The target is a translation elongation factor-like protein from Candidatus Peregrinibacteria: MMQRLIGKVVHYYDRIGVAIIDLKEPLHVGDMVMLKKGDRIMPQRIDSIEIEHASVPAAKAGDIVGVKVDNEVHEGTVVLPG
The starting binder is a nanobody, and residues are numbered straight along each chain: QVQLVESGGGLVQAGDSLRLSCAASGRTSDLAFMGWFRQALGKEREFVAVIIRSGGKTYYTDSVKGRFTISRDNAKNTVYLQMNSLKPEDTAVYYCARVKTMDDNGGVDPSDVDYWGQGTQVTVSS

Computed backbone of the complex, before any changes:
Amino acid sequence: MMQRLIGKVVHYYDRIGVAIIDLKEPLHVGDMVMLKKGDRIMPQRIDSIEIEHASVPAAKAGDIVGVKVDNEVHEGTVVLPG
Amino acid sequence: QVQLVESGGGLVQAGDSLRLSCAASGRTSDLAFMGWFRQALGKEREFVAVIIRSGGKTYYTDSVKGRFTISRDNAKNTVYLQMNSLKPEDTAVYYCARVKTMDDNGGVDPSDVDYWGQGTQVTVSS
């Protein structure tokens, strides 16, 4: 069974630890997700979501969002259900 | 800032069951991936099982599949290892662990761990 894809990282700002994610499904503040970087997975709680420099409580499929992440990621990192 | 305390070890005969518990305290909001490792005398610490916060994904080393079950109670910040059909080769000190990251297919290495418990001894006699 194919695992759902929540989104994909399209850019990462390493100085501030922010991943830019192209969403394929909705995302809410408080969600627990997994980040898959190559063959490695790590947990990530979604503590904030930004769209165009404004914090939002939720985002929908098709949005491009900024998320502060706990660990370094790169373009191509996928966001999976936690 | 996280303390992990194992309990439930002991001396049993081959074929017996034991249930290990790992109570977490301190900053428990960060306990997403939790697991068990074991270390037999004269050997390196090895991965046994890991569970994610939701409980929806579990992974086991091959030698324990079908015999051991990892589970968790997030309300109590406790992780369990149910060990059935114990064998003498299961004899080891068992360590609870907080796992930072893991392979997507379930591989976990000791370097993936940032918090260890003190361990509990399991001894299985023939």
The structures and binding effects described here are plausible, but all of them were computed and none was measured.

The first trial made three mutations in the starting nanobody: A32→V and F33→L in the first binding loop (CDR1), and T101→M in the third (CDR3). For this variant, the interface with the target was predicted to bind far better, so it became the current lead. A32 had touched only the target's P43, while V32 reached M32, M34, P43 and G82. L33 kept I41 and P43 but gave up F33's contacts with M34 and M42. M101 held on to M42 and added R40. Elsewhere, the binder's S29 gained a hydrogen bond to R45 and S54 settled against P81 and G82, while D112 lost its salt bridge with R40. The larger nonpolar side chains at 32 and 101 probably suit this greasy strand surface, though the three mutations were not tested apart.

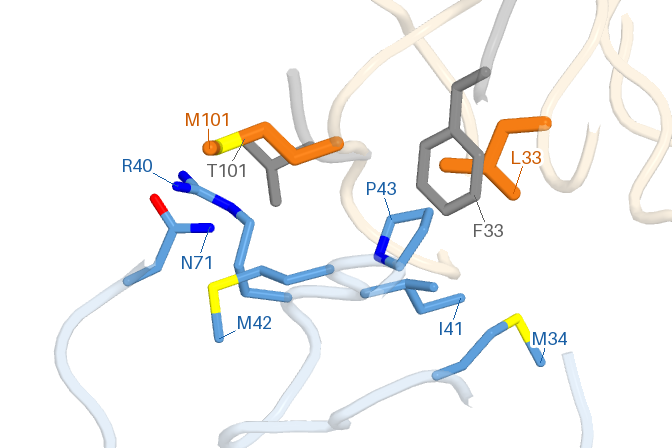
F33→L and T101→M near target residues M34, R40, I41, M42, P43 and N71, with old side chains gray, new ones orange and the target's residues blue. Only one of the repeated predictions is pictured each time, with dashes for its possible hydrogen bonds; the discussion ignores those that don't recur across predictions.

The next trial combined S29→F and L33→F in CDR1 with M102→F in CDR3. Here's my read on the trio: probably a large loss in affinity, going by the prediction, so the lead stayed. F29 had no steady partner, and S29's hydrogen bond to R45 was gone. F33 regained M34 and M42, and F102 kept both its backbone pairing and its side-chain contact with I41. D112 even recovered its salt bridge with R40. V32, however, lost M34 and G82. Swapping a small polar serine for a bulky aromatic beside charged R45 may have contributed, but the trial can't single it out.

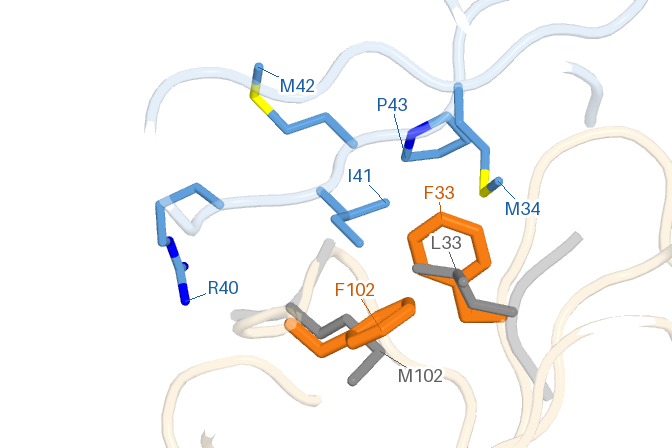
L33→F and M102→F near target residues M34, R40, I41, M42 and P43.

Then came V32→F in CDR1, with D103→E and D104→T in CDR3. Basically, this set pushed predicted binding sharply downward, and the lead was kept. In the lead, D103 formed a salt bridge with the target's R40, and D104 formed one with K36 while its backbone paired with D39. The variant had no reliable modelled placement, so its new contacts can't be read. Threonine carries no charge to offer K36, which may be part of the problem.

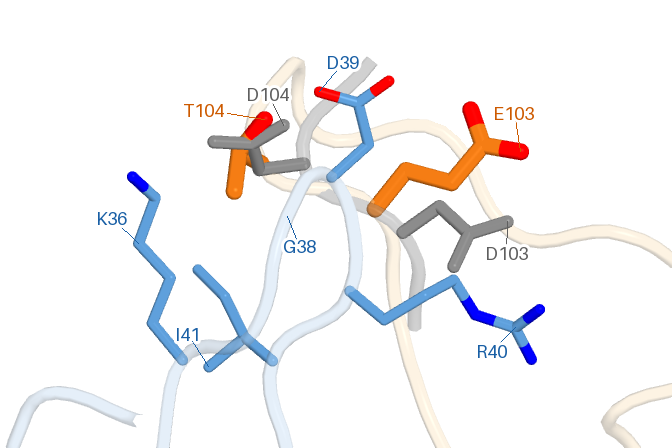
D104→T and D103→E near target residues K36, G38, D39, R40 and I41.

A single mutation followed, R53→L in the second binding loop (CDR2). Judged against the current lead, the variant's predicted hold on the target was much looser, and it was dropped. R53 had only grazed M32 and G82, and the model found no dependable position for L53. Such light contacts don't explain so large a drop.

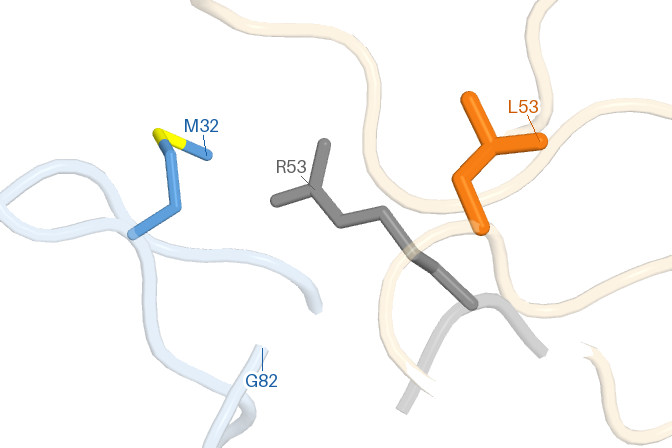
R53→L near target residues M32 and G82.

Another trial joined R27→G in CDR1, G55→Q in CDR2 and D104→Y in CDR3. Comment attached to this set: it seems to hurt binding, by a plain margin in the prediction, and the lead remained. G27 removed a positive charge sitting near the target's R45, but found no steady contact itself. Q55 gained a hydrogen bond and closer contact with Q3, where G55 had offered little. Y104 still touched K36, D39 and I41 and kept the backbone pairing with D39, but its salt bridge with K36 was gone. Losing that charge pairing may have outweighed the gains.

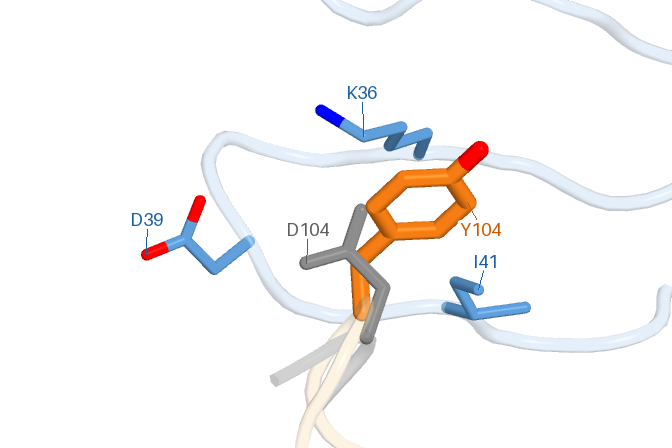
D104→Y near target residues K36, D39 and I41.

Next, S29→N and L33→Y in CDR1 were made together with D103→Y in CDR3. The binder bearing them was predicted to underperform the current lead by a wide margin, and was not carried forward. At stake were S29's hydrogen bond to R45, L33's contacts with I41 and P43, and D103's salt bridge with R40. The model gave no trustworthy arrangement for the replacements, so the contacts can't say which mutation did the damage.

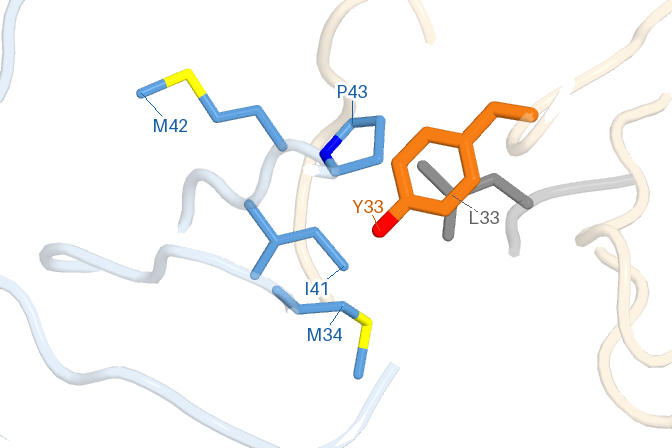
L33→Y near target residues M34, I41, M42 and P43.

L33→Y returned in the following trial, now with S29→W in CDR1 and G55→S in CDR2. For this variant, the interface with the target was predicted to bind far worse, so the lead was unchanged. Again there was no settled pose to interpret. Positions 29 and 33 changed in both of these trials, so their effects remain tangled.

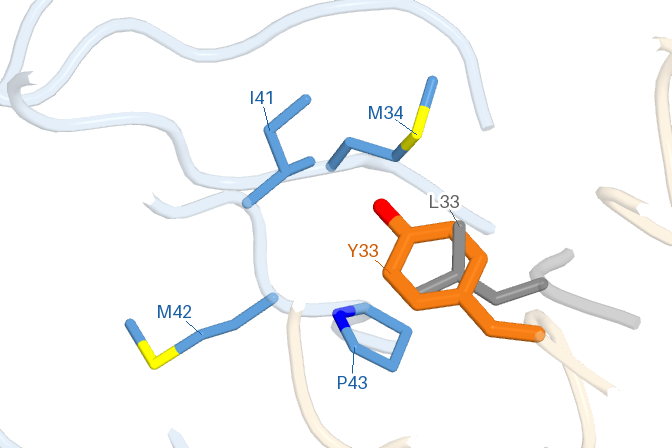
L33→Y, in its second appearance, near target residues M34, I41, M42 and P43.

Three neighbors in CDR1 changed next: D30→E, V32→F and L33→F. Here's my read on them: probably a big loss in affinity, as modelled, leaving the lead in place. D30 had touched M32 and formed a salt bridge with R45; E30 only skimmed R45. F32 kept M32 and P43 but lost M34 and G82, while F33 gained M34 and M42. S29 lost its hydrogen bond to R45, and D112 regained its salt bridge with R40. Glutamate has the same charge as aspartate but is longer, so size may matter at position 30.

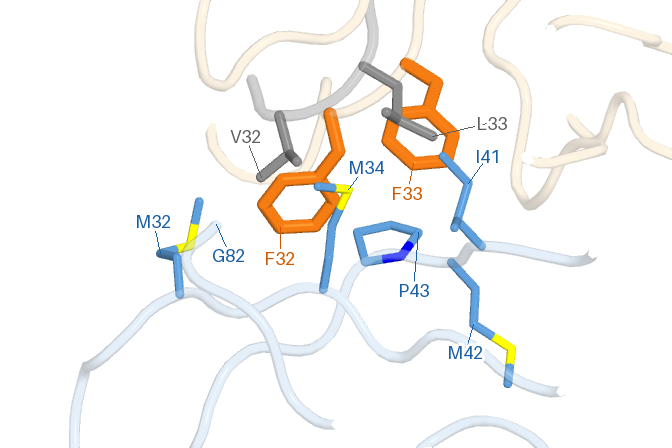
V32→F and L33→F near target residues M32, M34, I41, M42, P43 and G82.

The next set was G55→N in CDR2 with D103→L and D104→E in CDR3. Basically, it pushed predicted binding upward, by a plain step, and became the current lead. N55 hydrogen-bonded to Q3 and rested against it. L103 gave up the salt bridge with R40 but lay against D39 and R40. E104 kept the salt bridge with K36 and the backbone pairing with D39. Side-chain S54 bonded to P81's backbone, and N105's backbone bonded to D39. Keeping a negative charge opposite K36 probably helped, though credit can't be divided among the three.

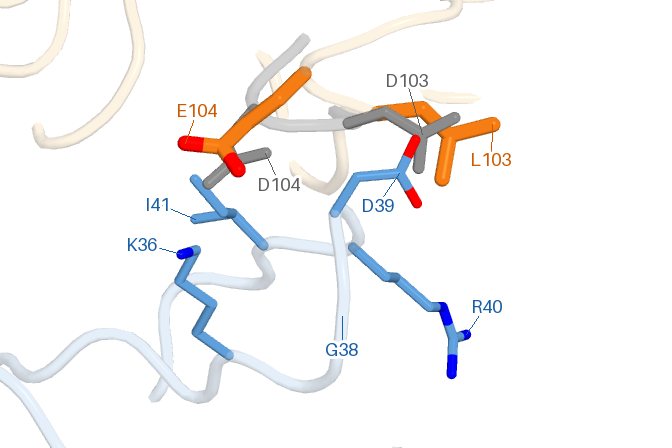
D104→E and D103→L near target residues K36, G38, D39, R40 and I41.

From that lead, one trial made R27→G and L33→I in CDR1 and K100→R in CDR3. Judged against the lead, the variant's predicted hold on the target was much looser, and the lead stood. G27 again had no steady contact. I33 touched P43 but no longer I41, and R100 turned up against N71 where K100 had only skirted M42 and P43. N55 lost its hydrogen bond to Q3, and N105 its backbone bond to D39. Those losses fit the result, but don't show which mutation caused them.

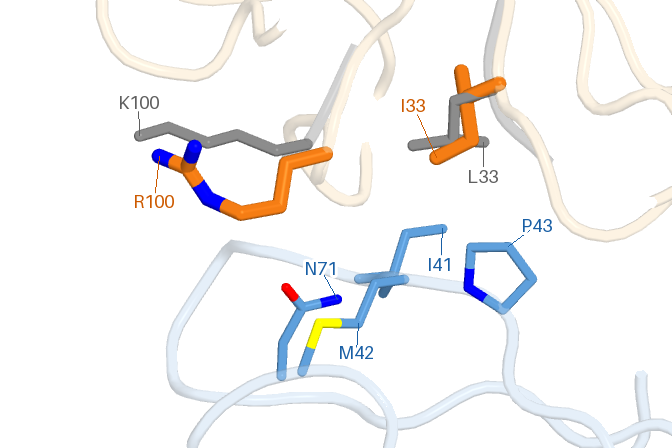
L33→I and K100→R near target residues I41, M42, P43 and N71, with the old binder laid onto the new pose.

N105→K in CDR3 was tried alone. Comment attached to it: it seems to help binding, a plain gain in the prediction, and it was carried forward. The backbone hydrogen bond to D39 survived, and the K105 side chain now lay against D39 as well. Lysine's positive charge probably suits that negative neighbor.

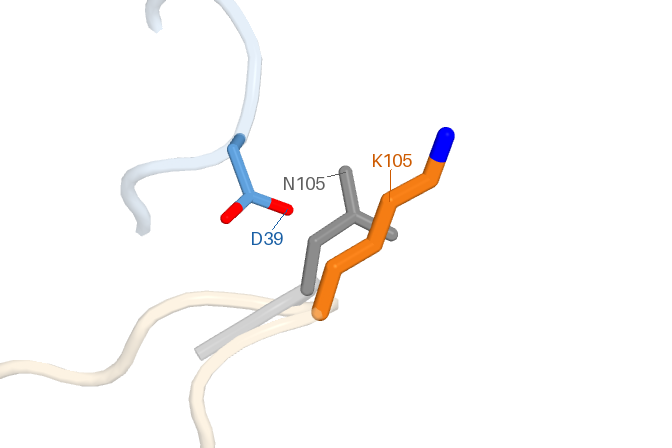
N105→K near target residue D39.

S54→Y in CDR2 was also tried alone. The binder bearing it was predicted to underperform the current lead badly, and it was set aside. S54 had hydrogen-bonded to Q3 and to P81's backbone while sitting against P81 and G82. Y54 instead met M32, Q44 and R45 and bonded to D70, and the whole pose shifted. S29 and D30 both lost their links to R45, although D112 regained its salt bridge with R40. Tyrosine is probably too bulky for the spot serine filled.

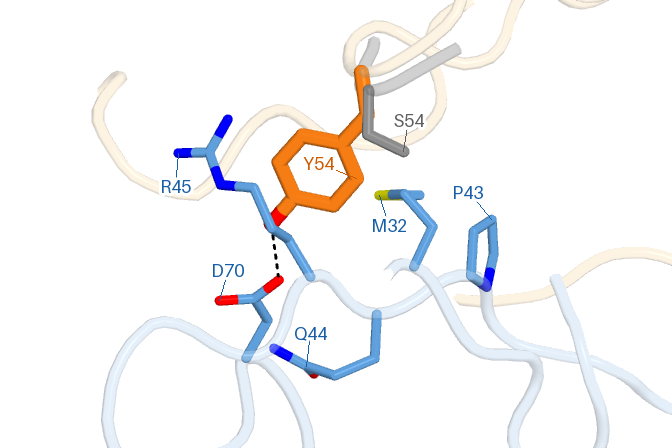
S54→Y near target residues M32, P43, Q44, R45 and D70, with the old binder laid onto the new pose.

L33→K, another single mutation, placed a charge in CDR1. For this variant, the interface with the target was predicted to bind far worse, and the lead stayed. L33 had rested against P43; K33 had no dependable modelled position. A charged side chain probably sits poorly where a greasy one met proline.

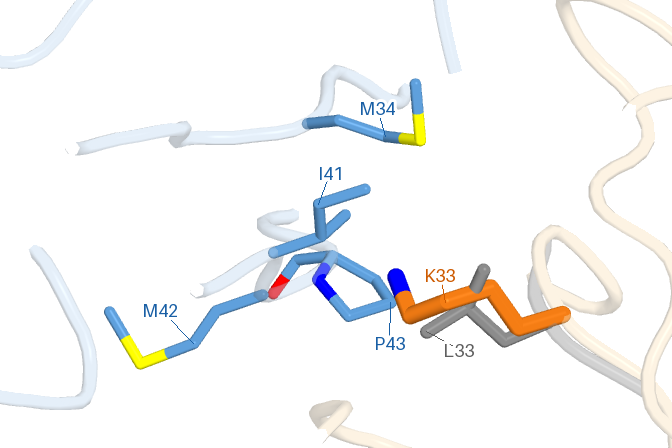
L33→K near target residues M34, I41, M42 and P43, with the variant laid onto the earlier design's pose.

L103→M in CDR3 came next, by itself. Here's my read on it: probably no real difference in affinity, as computed, so the lead was kept. M103 touched D39 and R40, just as L103 had. Both side chains are nonpolar and similar in size, which may be why they proved interchangeable.

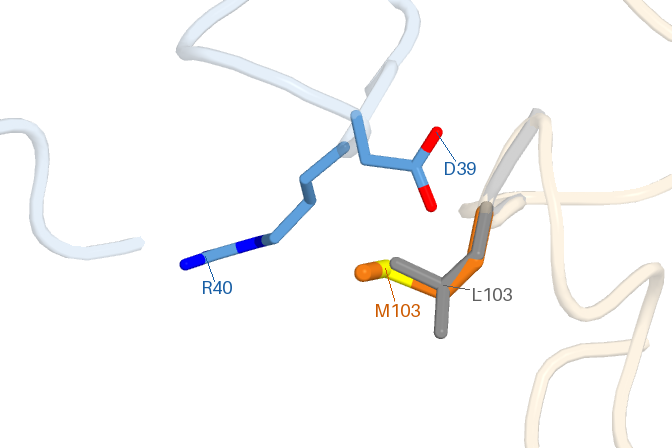
L103→M near target residues D39 and R40.

The following trial put V32→S in CDR1 alongside M101→F and M102→F in CDR3. Basically, this set pushed predicted binding far downward, and the lead held. S32 swapped V32's contacts with M32, M34, P43 and G82 for a hydrogen bond to D70. F101 added I41, and F102 added M34 and P43, yet the pose shifted and the S29 and D30 links to R45 disappeared. Small, polar serine probably couldn't replace valine's nonpolar contact, but the phenylalanines may share the blame.

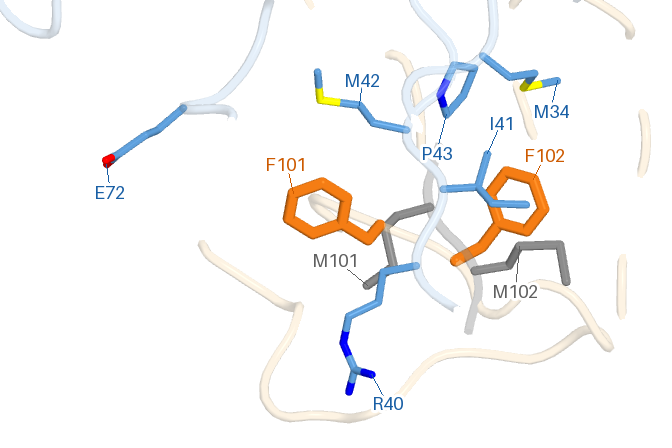
M102→F and M101→F near target residues M34, R40, I41, M42, P43 and E72.

S54→I in CDR2 was then paired with L103→S and E104→D in CDR3. Judged against the lead, this variant's predicted hold on the target was much looser, and it went no further. I54 kept only G82, losing the hydrogen bonds to Q3 and P81's backbone. S103 bonded to D39 but no longer lay against R40. D104 preserved the salt bridge with K36 but lost contact with I41, and K105's backbone bond to D39 vanished. Isoleucine can't form side-chain hydrogen bonds, a likely part of the loss.

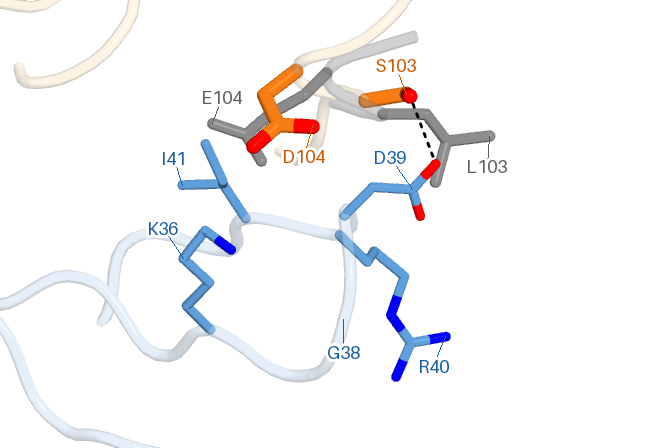
E104→D and L103→S near target residues K36, G38, D39, R40 and I41.

Another trial combined L33→Q in CDR1 with L103→H and G106→K in CDR3. Comment attached to this set: it seems to hurt binding severely, by prediction, and the lead was unchanged. Q33 still touched P43, H103 kept D39 and R40 and added a hydrogen bond to D39, and K106 stayed at the fringe of D39, as G106 had. These contacts don't account for the drop.

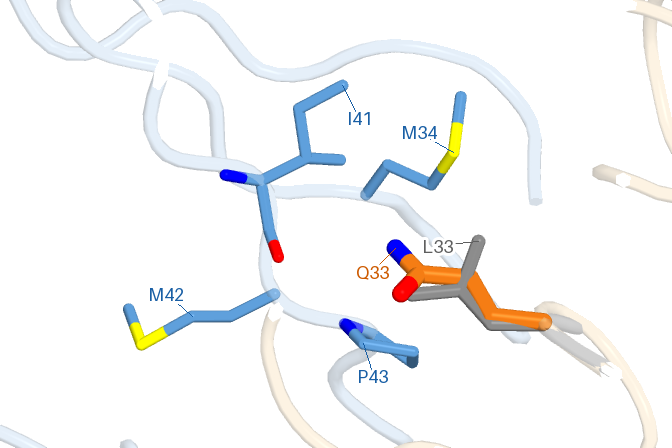
L33→Q near target residues M34, I41, M42 and P43.

The best design overall was therefore the N105→K variant, which also carried V32, L33, N55, M101, L103 and E104, and was predicted to bind far better than the start: QVQLVESGGGLVQAGDSLRLSCAASGRTSDLVLMGWFRQALGKEREFVAVIIRSNGKTYYTDSVKGRFTISRDNAKNTVYLQMNSLKPEDTAVYYCARVKMMLEKGGVDPSDVDYWGQGTQVTVSS

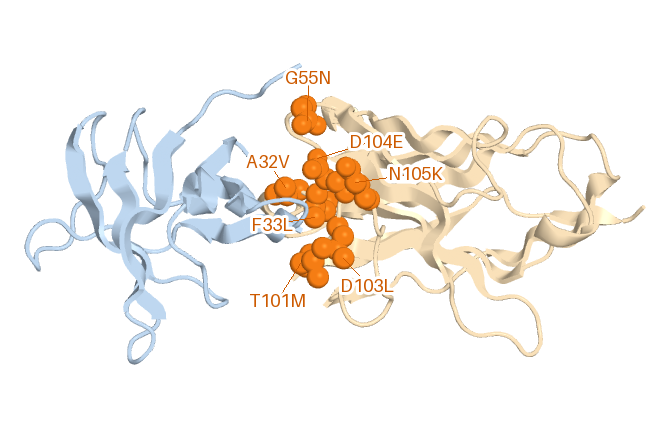
The whole final complex, with the target pale blue, the binder pale orange, and side chains that differ from the start shown as orange spheres.

What does this target want from a binder? The predictions favor a compact nonpolar patch in CDR1 facing M32, M34 and P43. Valine at 32 served in every lead after the start, while phenylalanine and serine appeared only in losing combinations. Leucine is favored at 33: lysine failed alone, and the other replacements failed in company. Nearby, S29 and D30 are best left to hold R45.

In CDR2, the predictions favor a small, polar side chain at 54, able to bond with Q3 and P81's backbone, and keeping R53, even though its contacts don't explain why. Asparagine at 55 came with a gain, but glutamine made similar contacts with Q3 in a losing set, so that lesson is tentative.

In CDR3, they favor methionine at 101 and 102, a nonpolar leucine or methionine at 103, a negative charge at 104 for K36, with glutamate in the best design, and lysine at 105 beside D39. The things to avoid are bulk at 54, charge at 33 and an uncharged side chain at 104, the last seen only in combinations. Extra contacts are no guarantee either: D112's salt bridge with R40 returned in several variants that were predicted to bind much worse.